# Tuning a nanobody against the LytTR domain of NatR

A phenylalanine on a β-strand, just along the chain from a lysine and a histidine, marked this site on the HTH LytTR-type domain of NatR, a transcriptional regulatory protein from Bacillus subtilis. The binder was a nanobody (VHH). Every structure and effect below came from a model's assessment of the predicted interface, and none was measured.

Target sequence: ILIKQKSEMHVLQKKDIIFAERTGRSTTIVTTAEEVQTYQTLNDIKGDLPEKDFLRSHRSFIINIHYIKHFSAYTKHSFTVSFEGTSKKAMITKQQLDYFQNYYF

Starting nanobody: EVQLVESGGRLVRTGGSLRLSCAASGYSFSAFPMGWFRQAPGKEREVVAAIRYDGGITWYADSVKGRFTISRDNAKNTVYLQMNSLKPEDTAVYYCARVLRVTPDGVRPVGDHYWGQGTQVTVSS

Structure prediction before any mutation:
């Protein structure tokens, strides 16, 4: 996958991507080796990723289902997601967790 | 750290039975479907049975259907494989692992991220 940055493009291996997070106008892609920032939206990035491997778990997150370790309750309607390969966490809504467990798991 | 520890494999005669166990740790075991895989010498690893996170759906490969039964105990973070009517063709190293999806018609396996050492099952004539 090609990640567009200000004056350059960065090539990432899809298998190494753990999750992506949108914060304001920037998207951070967390991999096993590095973090890459881009102005591309989560919709843009999701379109370039295999649907079978990546879940839009939250309006601000895309997660790679292969790296998930724990789901931990956070609010009534959401969970934090921890991963193999990074100490950083993402989020999944209760609806997305239920949907994924019942439909895709 | 994710760990999967298989046990229970041994030498048995054709027609015999074995029960394999797999102890899991380091992740939310009760949230994920699980599978049993096997690899015979010179062959690729294949999924033989799988079970959904809640035990509500199981799947079996045609070669073991009716002879093997997968089950799980989420309180003990353990998945089991009861193997009956064993044949020499069942000789393999058996592994447990997470799978991504279980339906009555198929299993989507996980990549190579979470494999244990396996347990050897040998079925003699």
């Amino acid at each position: 996958i090609l990640i567009k940055q200000k004056s350059e493009m960065h090539v990432l291996q899809k298998k190494d991507i753990i999750f992506a997070e949108r914060t304001g106008r920037s998207t951070t892609i967390v991999t096993t080796a590095e973090e890459v920032q881009t102005y591309q939206t989560l919709n843009d990035i999701k379109g370039d990723l295999p649907e079978k491997d990546f879940l839009r778990s939250h309006r601000s997150f895309i997660i790679n289902i292969h790296y998930i370790k724990h789901f931990s309750a956070y609010t009534k309607h959401s969970f934090t997601v921890s991963f193999e390969g990074t100490s950083k966490k993402a989020m999944i809504t209760k609806q997305q967790l239920d949907y994924f467990q019942n439909y895709y798991f | 750290e994710v760990q999967l520890v298989e046990s229970g494999g041994r030498l048995v005669r054709t027609g015999g039975s074995l029960r394999l166990s797999c102890a899991a740790s380091g992740y939310s075991f009760s949230a994920f479907p699980m599978g049993w895989f096997r690899q015979a010498p010179g062959k690729e690893r294949e999924v033989v049975a799988a079970i959904r996170y809640d035990g509500g759906i199981t799947w079996y490969a045609d070669s073991v259907k009716g002879r093997f039964t997968i089950s799980r105990d989420n309180a003990k973070n353990t998945v089991y494989l009861q193997m009956n009517s064993l044949k020499p063709e069942d000789t393999a190293v058996y592994y447990c692992a997470r799978v991504l999806r279980v339906t009555p018609d198929g299993v989507r396996p996980v990549g190579d991220h979470y494999w244990g050492q396996g347990t050897q099952v040998t079925v003699s004539s």

Numbering is sequential along each chain and follows no antibody scheme. Each swap was made on the running best, initially the starting nanobody, and compared with it.

## CDR1 beside target Phe71

Trial 1 was p.Ala31Asp, at a CDR1 alanine that rested against target Phe71 and hydrogen-bonded through its backbone to target Gln101. The variant ranked far worse. The model could not place it reliably, so its contacts were unknown, but burying a carboxylate beside an aromatic ring would probably be costly.

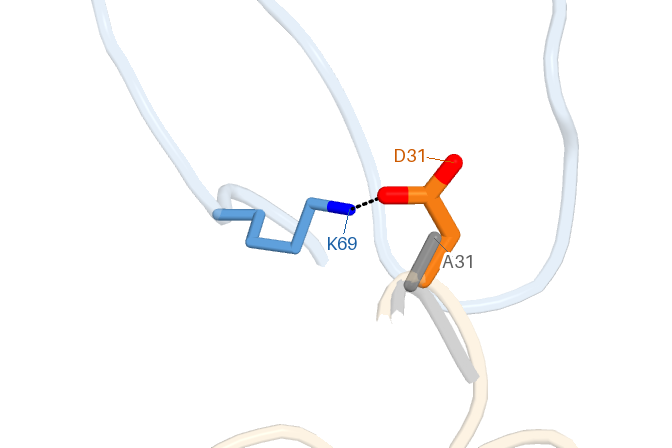
The p.Ala31Asp swap near target Lys69, with the earlier binder overlaid on the new model, the old side chain gray, the new one orange and target residues blue. The close-ups each come from a single predicted structure, whose polar contacts are dashed; the text goes by what most predictions agree on, which may be fewer bonds.

Trial 2, p.Ala31Ser, added just a hydroxyl to the same methyl group beside target Phe71. This was predicted to diminish binding sharply. No dependable binding mode emerged, and together the two swaps suggested a snug spot with little tolerance for extra size or polarity.

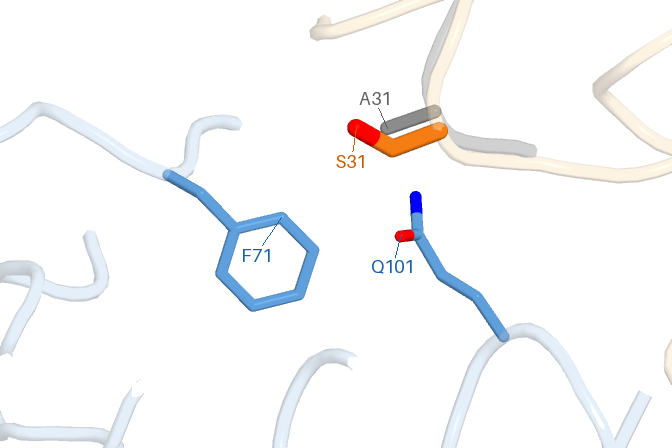
The p.Ala31Ser swap with target Phe71 and Gln101.

## CDR3 at target Lys52 and Asp53

In trial 3, p.Arg108Leu replaced a CDR3 arginine that formed a salt bridge with target Asp53. The arginine also lay against target Lys52, despite their like charges, and hydrogen-bonded to its backbone. The design ranked far worse. Its placement was uncertain, though a purely hydrophobic side chain plausibly suited this charged patch poorly.

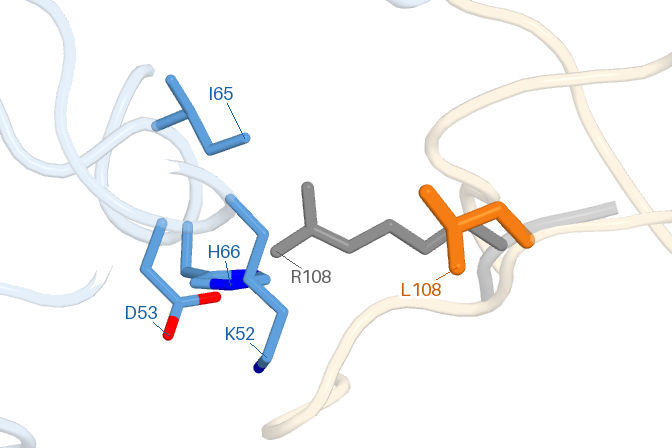
The p.Arg108Leu swap with target Lys52, Asp53, Ile65 and His66.

## The target strand and nearby aromatic residues

Trial 4 made p.Ser28Tyr in CDR1. The serine paired backbone to backbone with target Lys69 and hydrogen-bonded to target His70 and the backbone of target Phe71. Predicted binding diminished greatly. The model found no convincing arrangement, perhaps because a large ring could not fit where the two main chains ran so close.

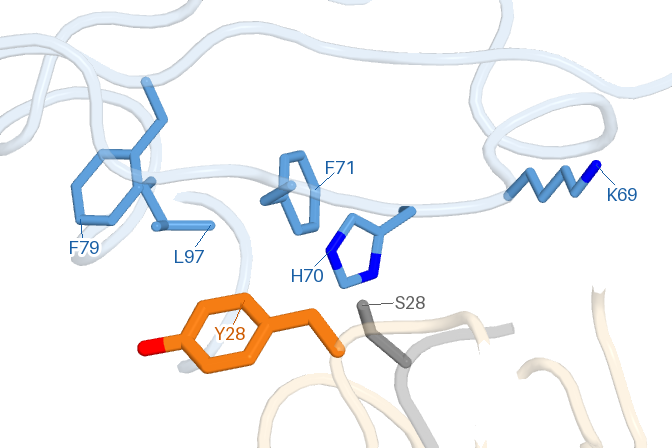
The p.Ser28Tyr swap with target Lys69, His70, Phe71, Phe79 and Leu97.

Trial 5, p.Ser28Ala, removed only the hydroxyl from that strand-facing serine. It too ranked far worse, leaving no trustworthy contacts to inspect. Small size alone was thus insufficient, and the position probably needed a short side chain that could also hydrogen-bond.

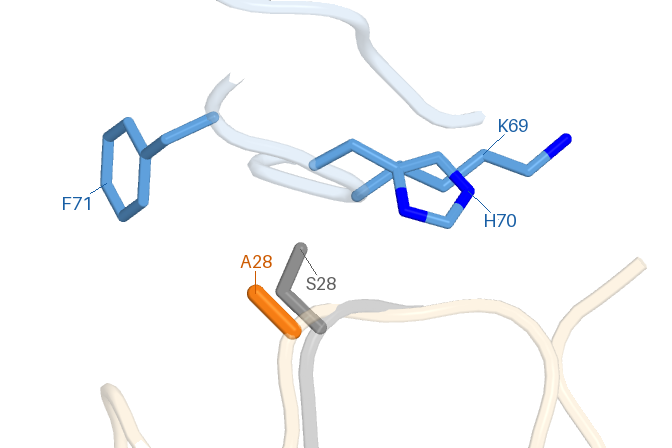
The p.Ser28Ala swap with target Lys69, His70 and Phe71.

Trial 6 was p.Phe32Leu, at a CDR1 ring nestled against target Ile68 and Phe71. The swap was predicted to diminish binding by a wide margin, and the complex was poorly defined. Leucine kept the hydrophobic character but presumably could not fill the space as a flat ring did.

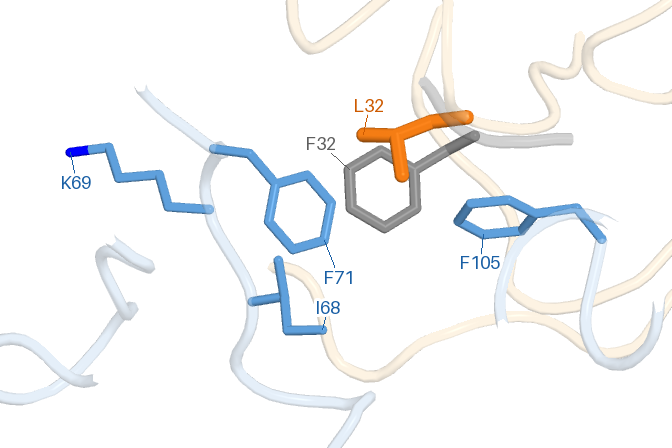
The p.Phe32Leu swap with target Ile68, Lys69, Phe71 and Phe105.

In trial 7, p.Arg101Trp changed a CDR3 arginine that lay against target Tyr104 and Phe105. The result ranked far worse. Without a reliable model of the complex the cause stayed open, but a rigid indole may have been too bulky where a flexible arginine could bend aside.

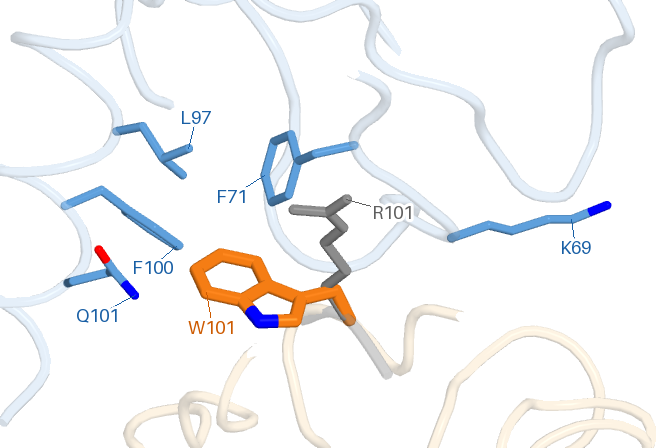
The p.Arg101Trp swap, with the earlier binder overlaid on the new model, near target Lys69, Phe71, Leu97, Phe100 and Gln101.

Trial 8, p.Phe32Tyr, put a hydroxyl on the binder ring that touched target Ile68 and Phe71. Modelled binding diminished steeply, and the nanobody's position became uncertain. Taken with the leucine result, this pointed to a spot that favored both the shape of phenylalanine and its nonpolar tip.

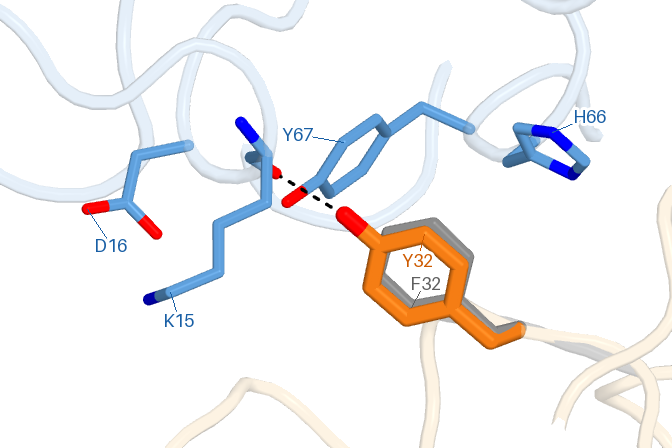
The p.Phe32Tyr swap, with the earlier binder overlaid on the new model, near target Lys15, Asp16, His66 and Tyr67.

## CDR3 across the target helices and C-terminus

Trial 9 was p.His113Leu, at a CDR3 histidine that leaned on target His66 and Tyr67. It probably ranked worse, though this call was less certain. The new contacts could not be read with confidence, and leucine may simply have matched those two rings less well than another ring did.

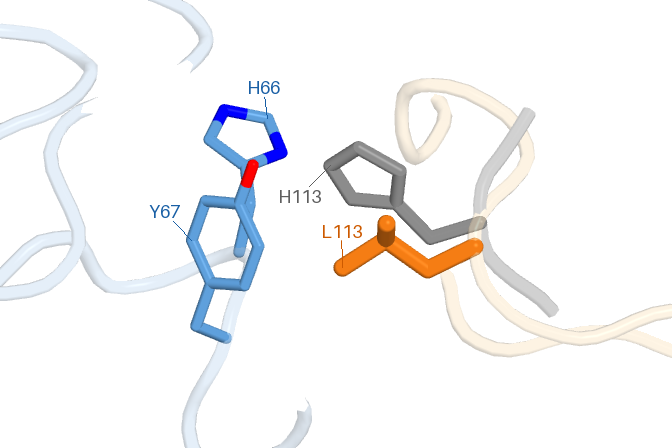
The p.His113Leu swap with target His66 and Tyr67.

Trial 10, p.Arg108Gln, put a neutral amide in place of the arginine that engaged target Lys52 and Asp53. The ranking was essentially unchanged, and the swap was not kept. Glutamine only grazed target Lys52. Elsewhere, binder Ser28, Arg98 and Arg101 gained hydrogen bonds to the target backbone, while binder Tyr53 lost its bond to target Asn102 and binder Leu100 left target His66. The salt bridge therefore looked dispensable, and the earlier leucine result more likely reflected lost polarity than lost charge.

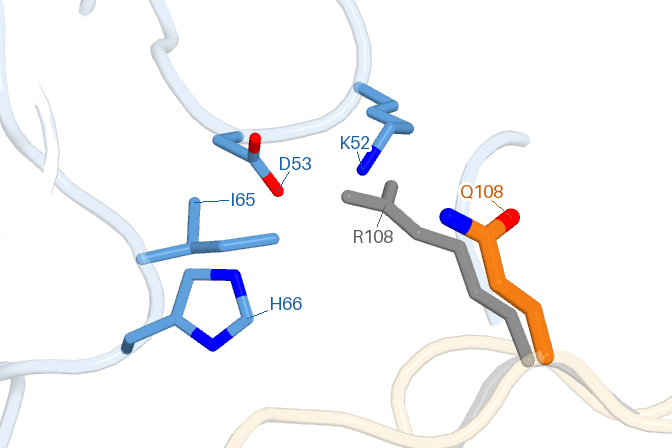
The p.Arg108Gln swap with target Lys52, Asp53, Ile65 and His66.

In trial 11, p.Arg98Leu replaced an arginine at the base of CDR3 that hydrogen-bonded to the backbone of target Ile68. A large drop in binding was predicted, with no well-defined complex. A leucine side chain cannot donate that bond, although the arginine may also have supported the shape of the loop.

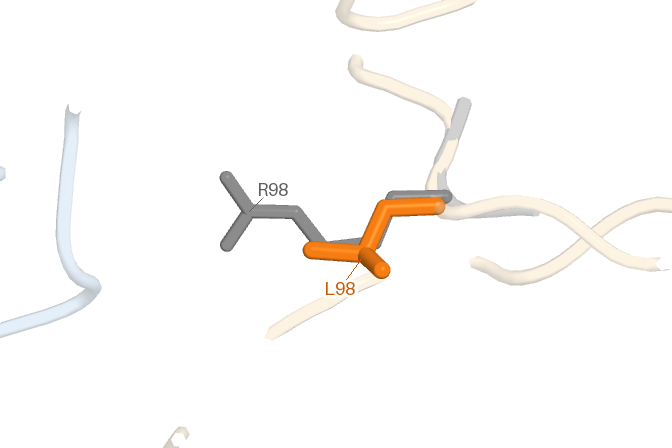
The p.Arg98Leu swap, with the earlier binder overlaid on the new model and no target residue near enough to draw.

Trial 12, p.Arg101Ile, put a shorter, uncharged side chain where arginine met target Tyr104 and Phe105. It ranked better and became the running best. Isoleucine hardly reached target Tyr104, while binder Ile57 now touched target Phe105. Binder Tyr53 and Arg108 each lost a hydrogen bond, and binder Leu100 lost contact with target His66. These contacts did not readily explain the gain, which may have come from shedding bulk or charge.

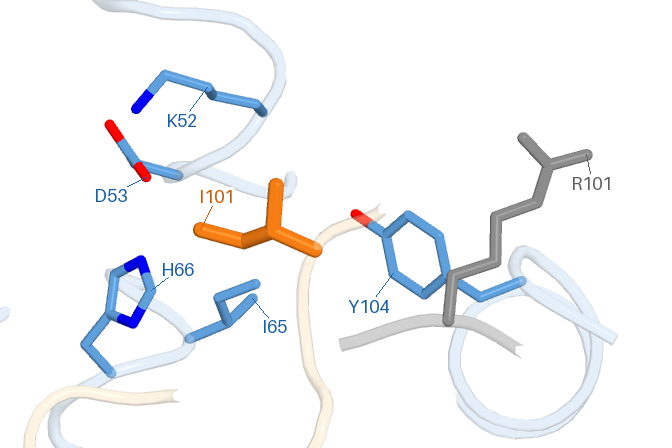
The p.Arg101Ile swap, with the earlier binder overlaid on the new model, near target Lys52, Asp53, Ile65, His66 and Tyr104.

Trial 13 added p.His113Phe to that design, in which the histidine touched target His66. It ranked slightly worse, so histidine stayed. The phenylalanine contacted target His66 and Tyr67, binder Arg98 and Leu100 picked up contacts with target His66, and binder Val102 reached target Phe105. The extra contacts did not account for the result. With leucine also disfavored, the polarity of histidine may have been useful here.

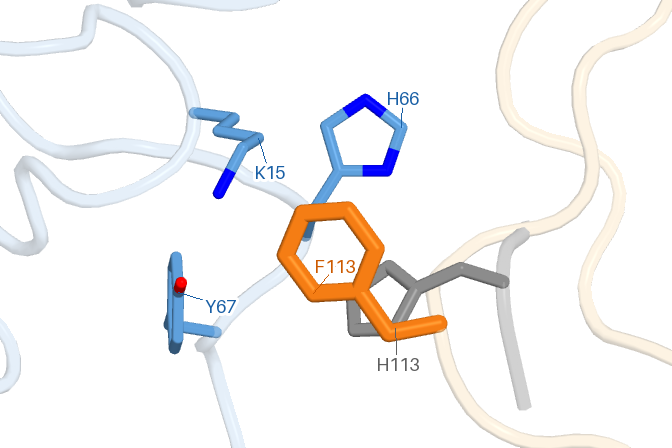
The p.His113Phe swap with target Lys15, His66 and Tyr67.

Trial 14, p.Ile101Gly, removed the side chain that had been brushing target Tyr104. This was predicted to boost binding and was carried forward. Glycine made only glancing contact with target Phe105, and binder Pro33, Arg52 and Ile57 came away from that ring. Meanwhile the backbone of binder Gly26 hydrogen-bonded to target His70, binder Tyr53 regained its bond to target Asn102, and binder Leu100 returned to target His66.

The preference at this position now ran from glycine through isoleucine and arginine down to tryptophan. Less bulk, perhaps helped by the flexibility of glycine, seemed to let the surrounding loops settle.

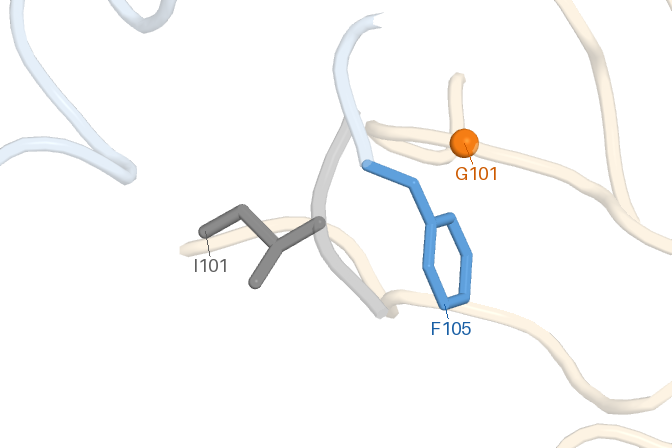
The p.Ile101Gly swap with target Phe105.

## CDR3 at target His66 and Lys15

Trial 15 made p.Gly111Arg, at a CDR3 glycine that scarcely met target His66. The design ranked slightly better and took over as the running best. The arginine lay against target Lys15 and His66 and hydrogen-bonded to the latter through its backbone, while binder His113 lost contact with target His66 and Tyr67. That trade may explain the small size of the gain. With no salt bridge formed, the benefit more likely came from reach and packing than from charge.

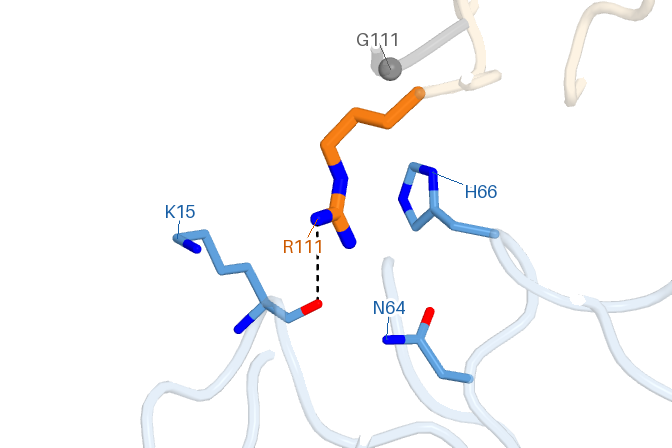
The p.Gly111Arg swap with target Lys15, Asn64 and His66.

In trial 16, p.Arg111His exchanged that long side chain on target Lys15 and His66 for a compact ring. Predicted binding diminished, and arginine was retained. Histidine still touched and hydrogen-bonded to target His66 but no longer contacted target Lys15. Binder Glu1 gained a salt bridge with target Lys69, and binder Arg108 lost contact with target Phe105. The ring was probably too short to span the patch that arginine had covered.

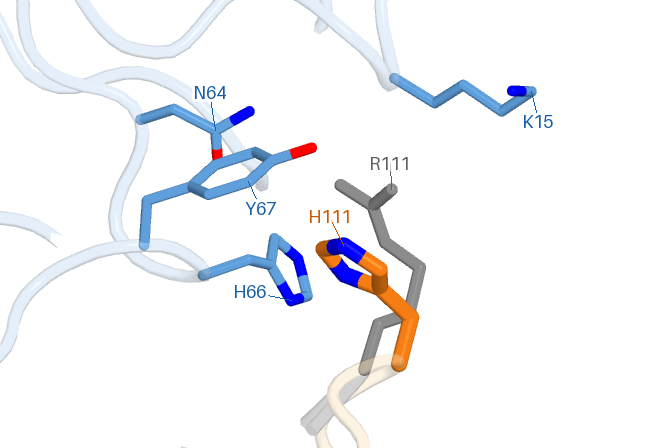
The p.Arg111His swap with target Lys15, Asn64, His66 and Tyr67.

## CDR2 against target Gln101

Trial 17 was p.Tyr53Gln, at a CDR2 tyrosine resting on target Gln101. It ranked far worse and was dropped. The glutamine hydrogen-bonded to the backbone of target Phe100, and the nanobody shifted. Some contacts appeared, including binder Ala31 on target Phe100 and binder Arg52 on target Tyr103. However, binder Gly26, Ser28 and Ala31 lost their hydrogen bonds to target His70, Phe71 and Gln101, respectively. The tyrosine had probably braced the orientation that kept CDR1 aligned.

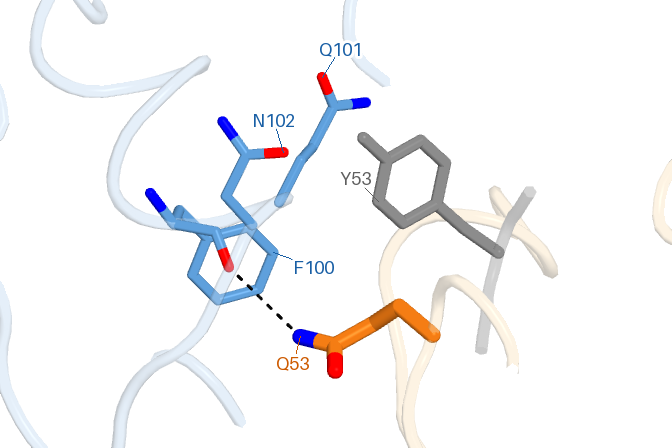
The p.Tyr53Gln swap with target Phe100, Gln101 and Asn102.

## The interface as a whole

The overall best was the design from trial 15, which carried p.Arg101Gly/p.Gly111Arg relative to the start. It ranked far better than the starting nanobody, although its interface was predicted with only moderate confidence.

Final nanobody: EVQLVESGGRLVRTGGSLRLSCAASGYSFSAFPMGWFRQAPGKEREVVAAIRYDGGITWYADSVKGRFTISRDNAKNTVYLQMNSLKPEDTAVYYCARVLGVTPDGVRPVRDHYWGQGTQVTVSS

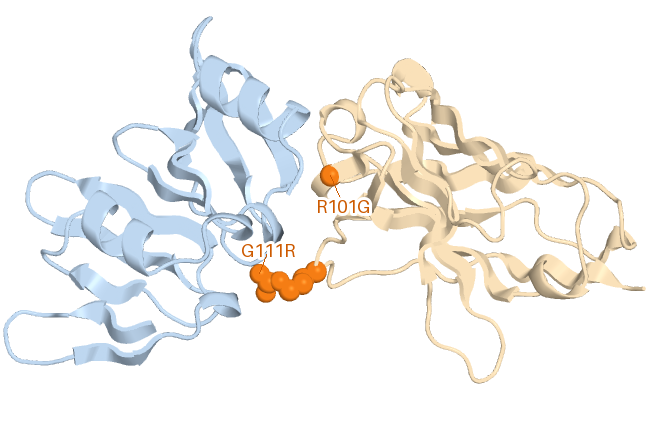
The whole final complex, with the target pale blue, the binder pale orange and the side chains that differ from the start as orange spheres.

The predictions favored a closely fitted CDR1 along target Ile68 to Phe71: a small hydrogen-bonding serine at binder position 28, a tiny nonpolar alanine at 31 and a plain phenyl ring at 32. Even conservative swaps there were heavily penalized. Binder Tyr53 on target Gln101 and binder Arg98 on the backbone of target Ile68 also appeared to carry the interface, though each was tested with only one replacement.

Along the rest of the binder's CDR3, the predictions favored glycine at 101, a polar side chain such as arginine or glutamine at 108, a long arginine at 111 reaching target Lys15 and His66, and, more tentatively, histidine at 113. They argued against bulk at binder position 101, leucine in place of the arginines at 98 and 108, and added polar groups at 31 and 32, where the binder covered target Phe71.